Client: The target is a DUF6924 domain-containing protein from Streptomyces, possibly a single domain of it: MDAALVVRTDYGHEPIWRAIVTELTQPWGEDDERAALVHIVDDPAWSDATVEEIRAAAQAGDRTVFLVDSTAIRHSHFAMLAVDLDTTEETIPGQGTFRLEPAAVQEVHMQRFIDNVSFTDYIDQAARDPDNIVWSPY

The starting design is a 76-residue minibinder: MRKRVIYRVRFGGEEIELTGSEFNRFVLELEDRGVAHVREELLNPSVADVELEVEGDALDEVRYIWDEIRRERRRR

Folding the sequences together gives this model.
Amino acid sequence: MDAALVVRTDYGHEPIWRAIVTELTQPWGEDDERAALVHIVDDPAWSDATVEEIRAAAQAGDRTVFLVDSTAIRHSHFAMLAVDLDTTEETIPGQGTFRLEPAAVQEVHMQRFIDNVSFTDYIDQAARDPDNIVWSPY
Amino acid sequence: MRKRVIYRVRFGGEEIELTGSEFNRFVLELEDRGVAHVREELLNPSVADVELEVEGDALDEVRYIWDEIRRERRRR
Repeated sequence: MDAALVVRTDYGHEPIWRAIVTELTQPWGEDDERAALVHIVDDPAWSDATVEEIRAAAQAGDRTVFLVDSTAIRHSHFAMLAVDLDTTEETIPGQGTFRLEPAAVQEVHMQRFIDNVSFTDYIDQAARDPDNIVWSPY
Repeated sequence: MRKRVIYRVRFGGEEIELTGSEFNRFVLELEDRGVAHVREELLNPSVADVELEVEGDALDEVRYIWDEIRRERRRR
């Protein structure tokens, strides 16, 4: 299983960014038995990149990319943005996304990688949540 | 059982423990008011140790912001 791809798009709050990275790198799974496997893109060239720009730069292999944007920085639960990469060109900006806590990134990445949970199922799950995010199931 | 990072934050001879959401609010408010900033941090899997540098004589304002967070914690 390839590493979860995480792209930093907010570059104005370094201590909070590092806190999110700490949350992303915690062991996960039912008894914290799985090591985190993330590929973090921490390059200012991506500052304020839009979903459209992220999708246009996507390369083969990844089904979902996870953004740490300005909303995540200011969110009380560090809610990151999951972006669907299975869509073809001409996708309307903002469609095919949902918010999730950092602790949920590994599970979502795995479930998408093995085709067990659809991206739309996660969108629906977030929409039913009182805070409109996907939580870690553990 | 879900593991959560605890943020131990030091300022003015005090040490407080914050959840991630509390740490986020505290740091953003401190920066917005210009009363403190993160000077140093040591990040570990379960505990982040954070040292603040208080701007000028603003320690009482930093304590006030902490008191607000503490009160909200108790209100639930």

How does it sit?

Consultant: Every structure and outcome here is a computed prediction, with no experiment behind it. The binder's first helix lays F23, V27 and L28 against target A19, I16 and H13, while its N24 hydrogen-bonds to the backbone of target I73. Binder V5 and Y7 meet the target helix around E23. Salt bridges join binder R2 and R4 to target E101, and binder E41 to target R18.

Client: What does R4->W do in the opening round?

Consultant: Predicted affinity falls. The arginine in this binder loop pairs with target E101, whereas the tryptophan variant cannot be placed reliably. A bulky, uncharged ring probably cannot replace that salt bridge.

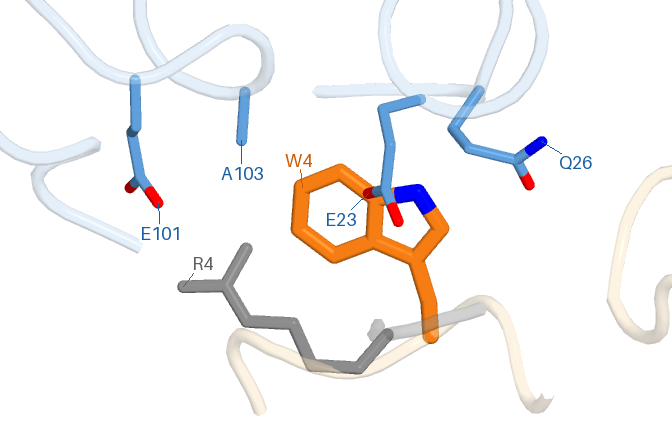
R4->W beside target E23, Q26, E101 and A103, with the old side chain gray, the new one orange and target residues blue. These views use one predicted model apiece and draw its polar contacts as dashes; a bond that most other predictions lack is treated as absent in the text.

Client: What about K3->S/S21->G/L28->D?

Consultant: The combination is predicted to be deleterious, and its position on the target is uncertain. In the parent, K3 grazes target D32, S21 rests on target S76, and L28 covers target H13, I16 and R74. Putting a charge against I16 could be costly, as could flexible glycine in the helix, but neither is tested alone.

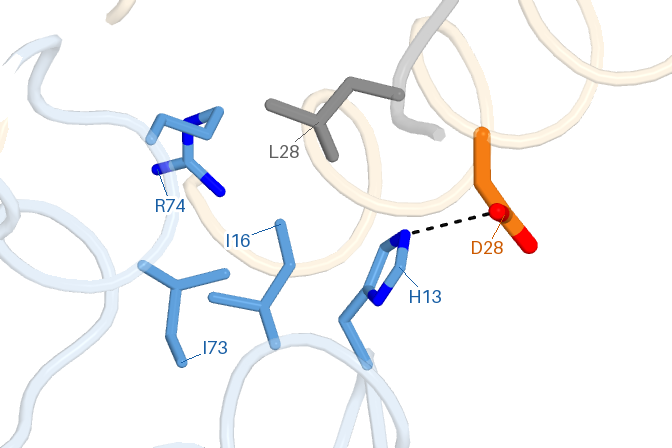
L28->D with target H13, I16, I73 and R74.

Client: And H37->K?

Consultant: It is predicted to strengthen binding, and becomes the parent. Neither histidine nor lysine at this strand position keeps a steady hold on the target, so contacts don't explain the gain.

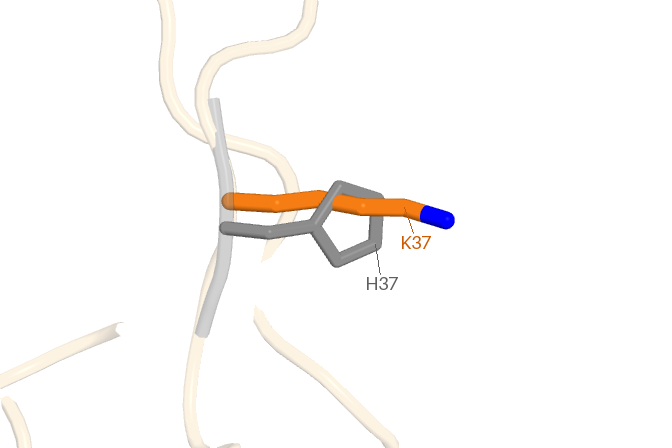
H37->K, with no target residue near enough to show.

Client: How does K3->A/V5->E/E31->D/S46->Y fare?

Consultant: Predicted affinity falls sharply, and no dependable binding arrangement emerges. The parent's K3 and E31 only skim the target, its S46 makes a backbone hydrogen bond to target Q26, and its V5 nestles against target T22, E23 and Q26. Glutamate at position 5 might be repelled by E23, though the other substitutions could share the blame.

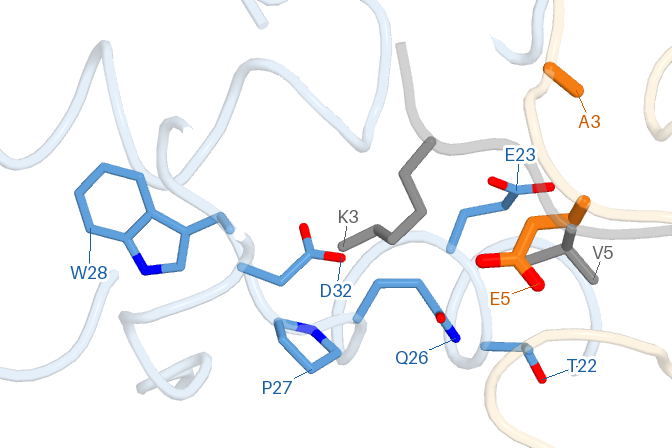
V5->E/K3->A overlaid on the earlier design's pose, with target T22, E23, Q26, P27, W28 and D32.

Client: What happens with E41->Q?

Consultant: This is predicted to be beneficial, and it carries forward. The binder strand gives up its salt bridge with target R18, but glutamine still lies against R18, adds contact with target P15 and hydrogen-bonds to its backbone. Binder F23 also reaches target I16. An amide can donate a hydrogen bond where a carboxylate cannot, which may outweigh the lost charge pair.

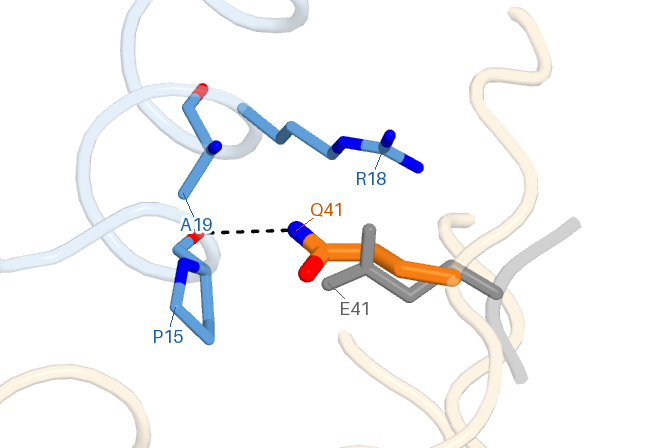
E41->Q with target P15, R18 and A19.

Client: And F23->M, in the binder's first helix?

Consultant: It is predicted to weaken binding greatly. Phenylalanine covers target I16 and A19, while the methionine variant has no trustworthy placement. Both are hydrophobic, so this patch seems to need the ring's broad, rigid shape.

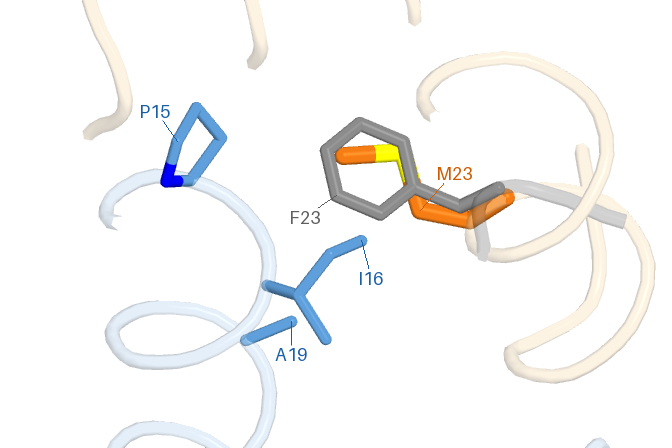
F23->M with target P15, I16 and A19.

Client: What does R2->L do?

Consultant: Predicted affinity falls steeply. The parent's arginine forms a salt bridge with target E101 and leans on target Y138; with leucine, the model cannot settle on a complex. Losing a positive charge beside E101 is the likely cost.

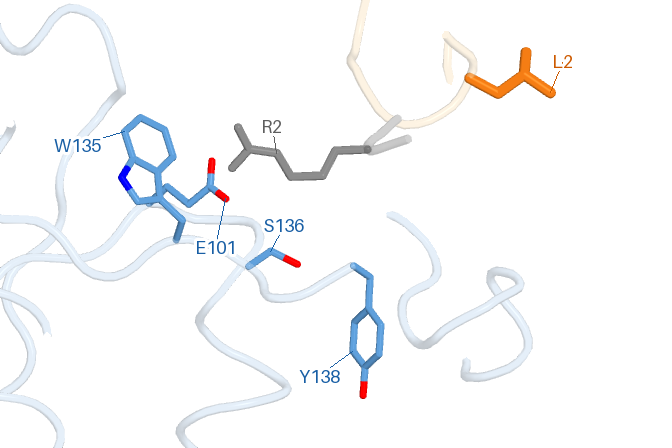
R2->L overlaid on the earlier design's pose, with target E101, W135, S136 and Y138.

Client: What about M1->S?

Consultant: It is predicted to be neutral, so the parent stays. The binder's first residue has no lasting target contact in either form.

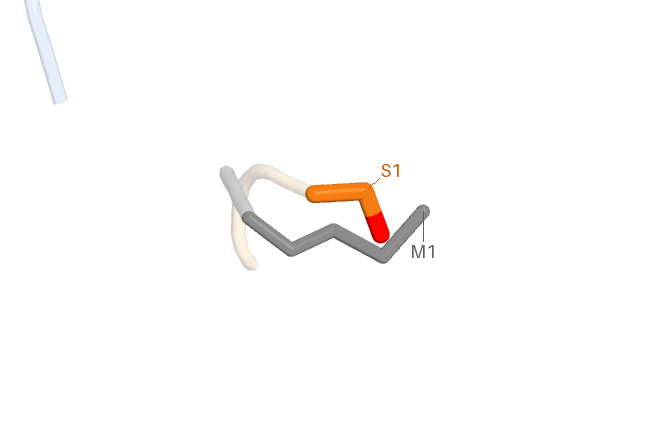
M1->S, with no target residue within drawing range.

Client: How about R4->P/L28->V/R39->V/V47->T?

Consultant: The set is predicted to weaken binding. Proline loses the salt bridge to target E101. L28 lies against target H13 and R74, whereas valine only brushes target I73 and R74, and binder Y7 loses its hydrogen bond to target E23. Binder positions 39 and 47 make no stable contact either way. The lost salt bridge would fit the R4->W result, but it isn't isolated here.

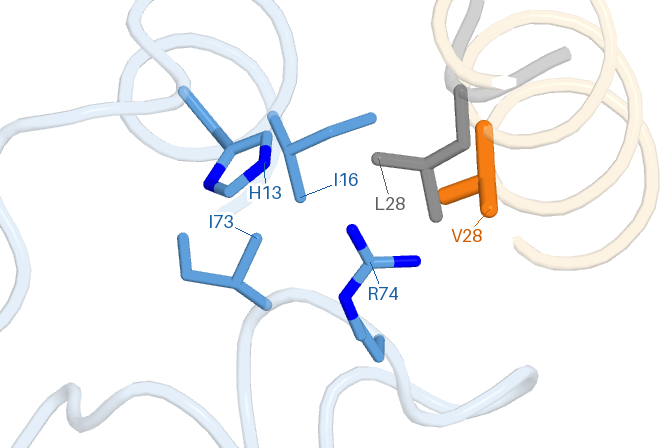
L28->V with target H13, I16, I73 and R74.

Client: And M1->S/S21->P/E31->L?

Consultant: Predicted affinity rises, and this is the new parent. Glutamate 31 only skims target H13 and P15, but leucine settles onto P15, a nonpolar partner, and binder L28 regains target I16. Proline keeps serine's contact with target S76, and S1 grazes target Y138. Since M1->S alone is predicted to be neutral, the helix substitutions are likelier contributors, though they can't be separated.

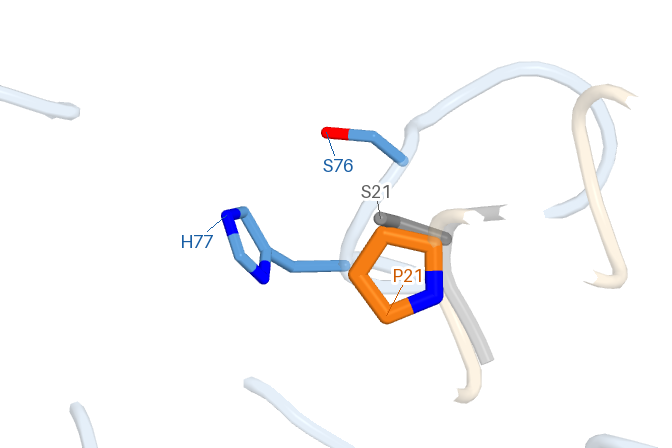
S21->P with target S76 and H77.

Client: What comes of N24->H/R25->D/L28->I/R73->Y?

Consultant: Together they are predicted to be beneficial, and all are kept. Histidine retains asparagine's contacts with target F78 and the I73 backbone, adds a hydrogen bond to the target H75 backbone, and fits against target I16, R74, H75 and S76. D25 hydrogen-bonds to target S76, which binder Y73 lightly touches; neither arginine had a steady contact. I28 stays on target I16. Binder P21 gains target H77, while binder F23 and V27 lose target I16 and P15, respectively. A fuller grip on the target loop plausibly helps, but no single substitution can take the credit.

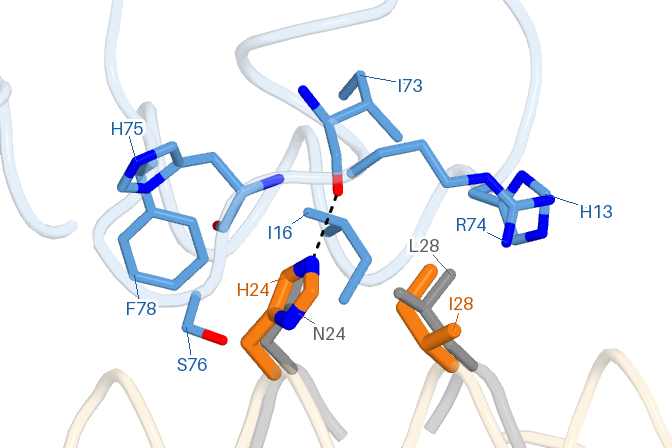
N24->H/L28->I with target H13, I16, I73, R74, H75, S76 and F78.

Client: What about P45->G?

Consultant: The substitution is predicted to strengthen binding and joins the parent. Both residues make only glancing contact with target Q26, so the interface offers no explanation. Glycine may let this binder loop relax.

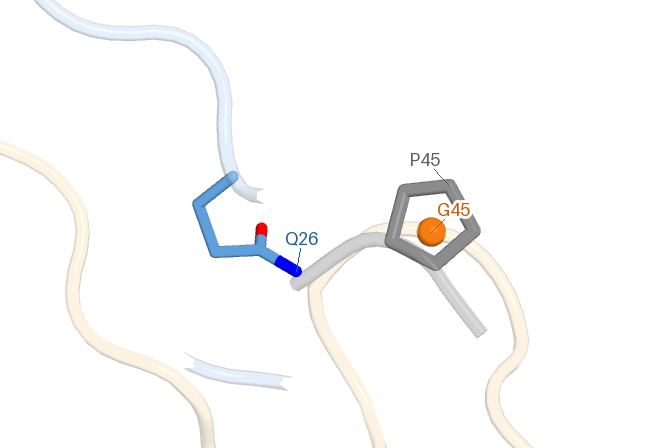
P45->G with target Q26.

Client: And I28->V?

Consultant: Predicted affinity is about unchanged, and the parent keeps isoleucine. Both side chains sit against target H13 and I16, so a smaller hydrophobic residue apparently suffices here. New hydrogen bonds, from binder D32 to target H13 and binder Y73 to target S76, bring no clear advantage.

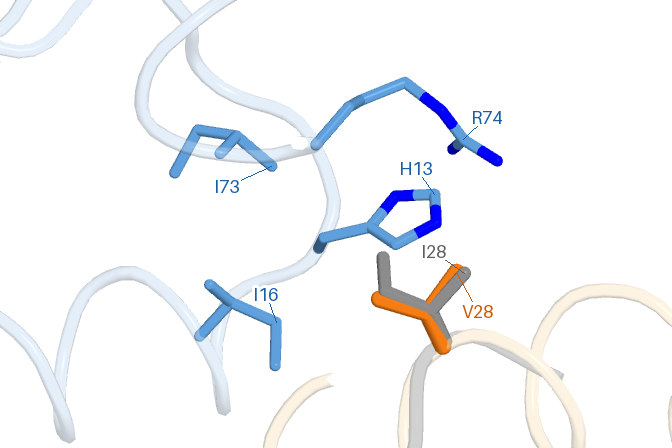
I28->V with target H13, I16, I73 and R74.

Client: How does V27->I do?

Consultant: This is predicted to be neutral, so valine remains. Either residue rests on target I16 from the binder helix, and the extra carbon finds no new partner.

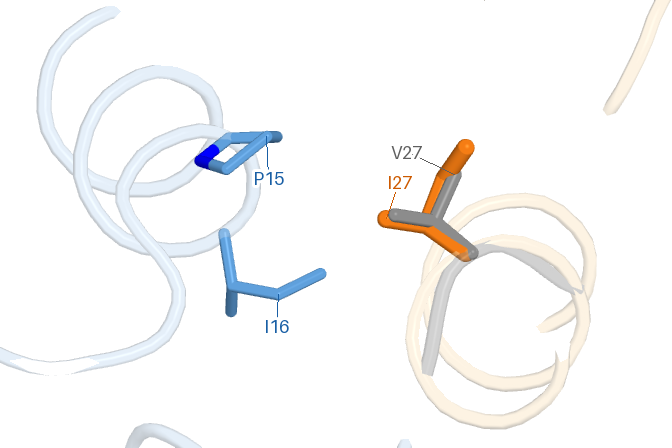
V27->I with target P15 and I16.

Client: What happens with V5->Y?

Consultant: It is predicted to be strongly deleterious. Valine fits against target T22, E23 and Q26, while tyrosine keeps T22 and Q26 but loses E23. Binder Y7 also loses its hydrogen bond to the target A19 backbone. The ring is probably too large for this spot and displaces its neighbors.

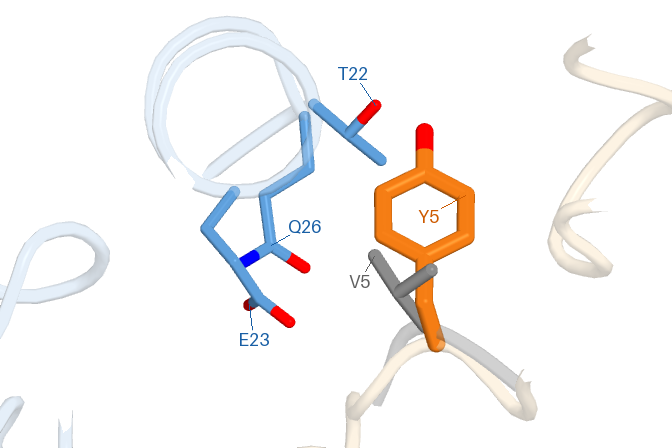
V5->Y with target T22, E23 and Q26.

Client: And S1->E/L31->I/L43->Y/S46->I?

Consultant: Predicted affinity falls, so none is adopted. Tyrosine keeps leucine's contact with target T22, adds target R18 and hydrogen-bonds to the target A19 backbone, but binder Y7 loses its own bond there. I31 lets go of target P15. Binder positions 1 and 46 remain marginal, while binder R2 gains target A103 and a hydrogen bond to the target P27 backbone. The losses may outweigh these additions, though the responsible substitution is unclear.

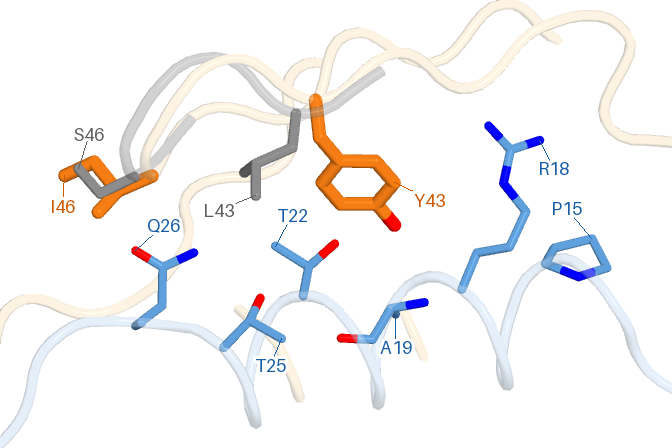
L43->Y/S46->I with target P15, R18, A19, T22, T25 and Q26.

Client: Which design is best overall?

Consultant: The parent produced by P45->G, with a confidently modelled interface and predicted affinity far above the start. It carries M1->S/S21->P/N24->H/R25->D/L28->I/E31->L/H37->K/E41->Q/P45->G/R73->Y.

Its sequence is: SRKRVIYRVRFGGEEIELTGPEFHDFVIELLDRGVAKVREQLLNGSVADVELEVEGDALDEVRYIWDEIRREYRRR

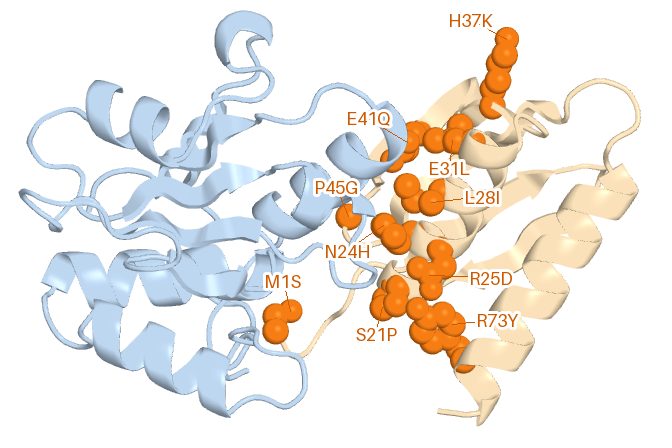
The final complex, with the target pale blue, the binder pale orange and side chains that differ from the start as orange spheres.

Client: So what does this target want from a binder?

Consultant: The predictions favor hydrophobic cover for target P15, I16 and A19: an aromatic ring at binder position 23, valine or isoleucine at 27 and 28, and leucine at 31. Along the same target helix, they favor compact V5 near T22 and E23, Y7 hydrogen-bonding to A19 and E23, and neutral Q41 reaching the P15 backbone.

Against the target stretch from I73 to F78, the favored design offers P21, hydrogen bonds from H24 and D25, and a salt bridge from D32, although their individual worth is unknown. Near target E101, the predictions favor arginine at binder positions 2 and 4, even though only R4 keeps that salt bridge in the final model. They also prefer binder K37 and G45, for reasons the contacts don't reveal.

They argue against removing either arginine, replacing the F23 ring with a flexible chain, or putting a bulky residue at position 5. Acidic residues at 5 or 28 also look unfavorable, though that evidence comes only from combined substitutions.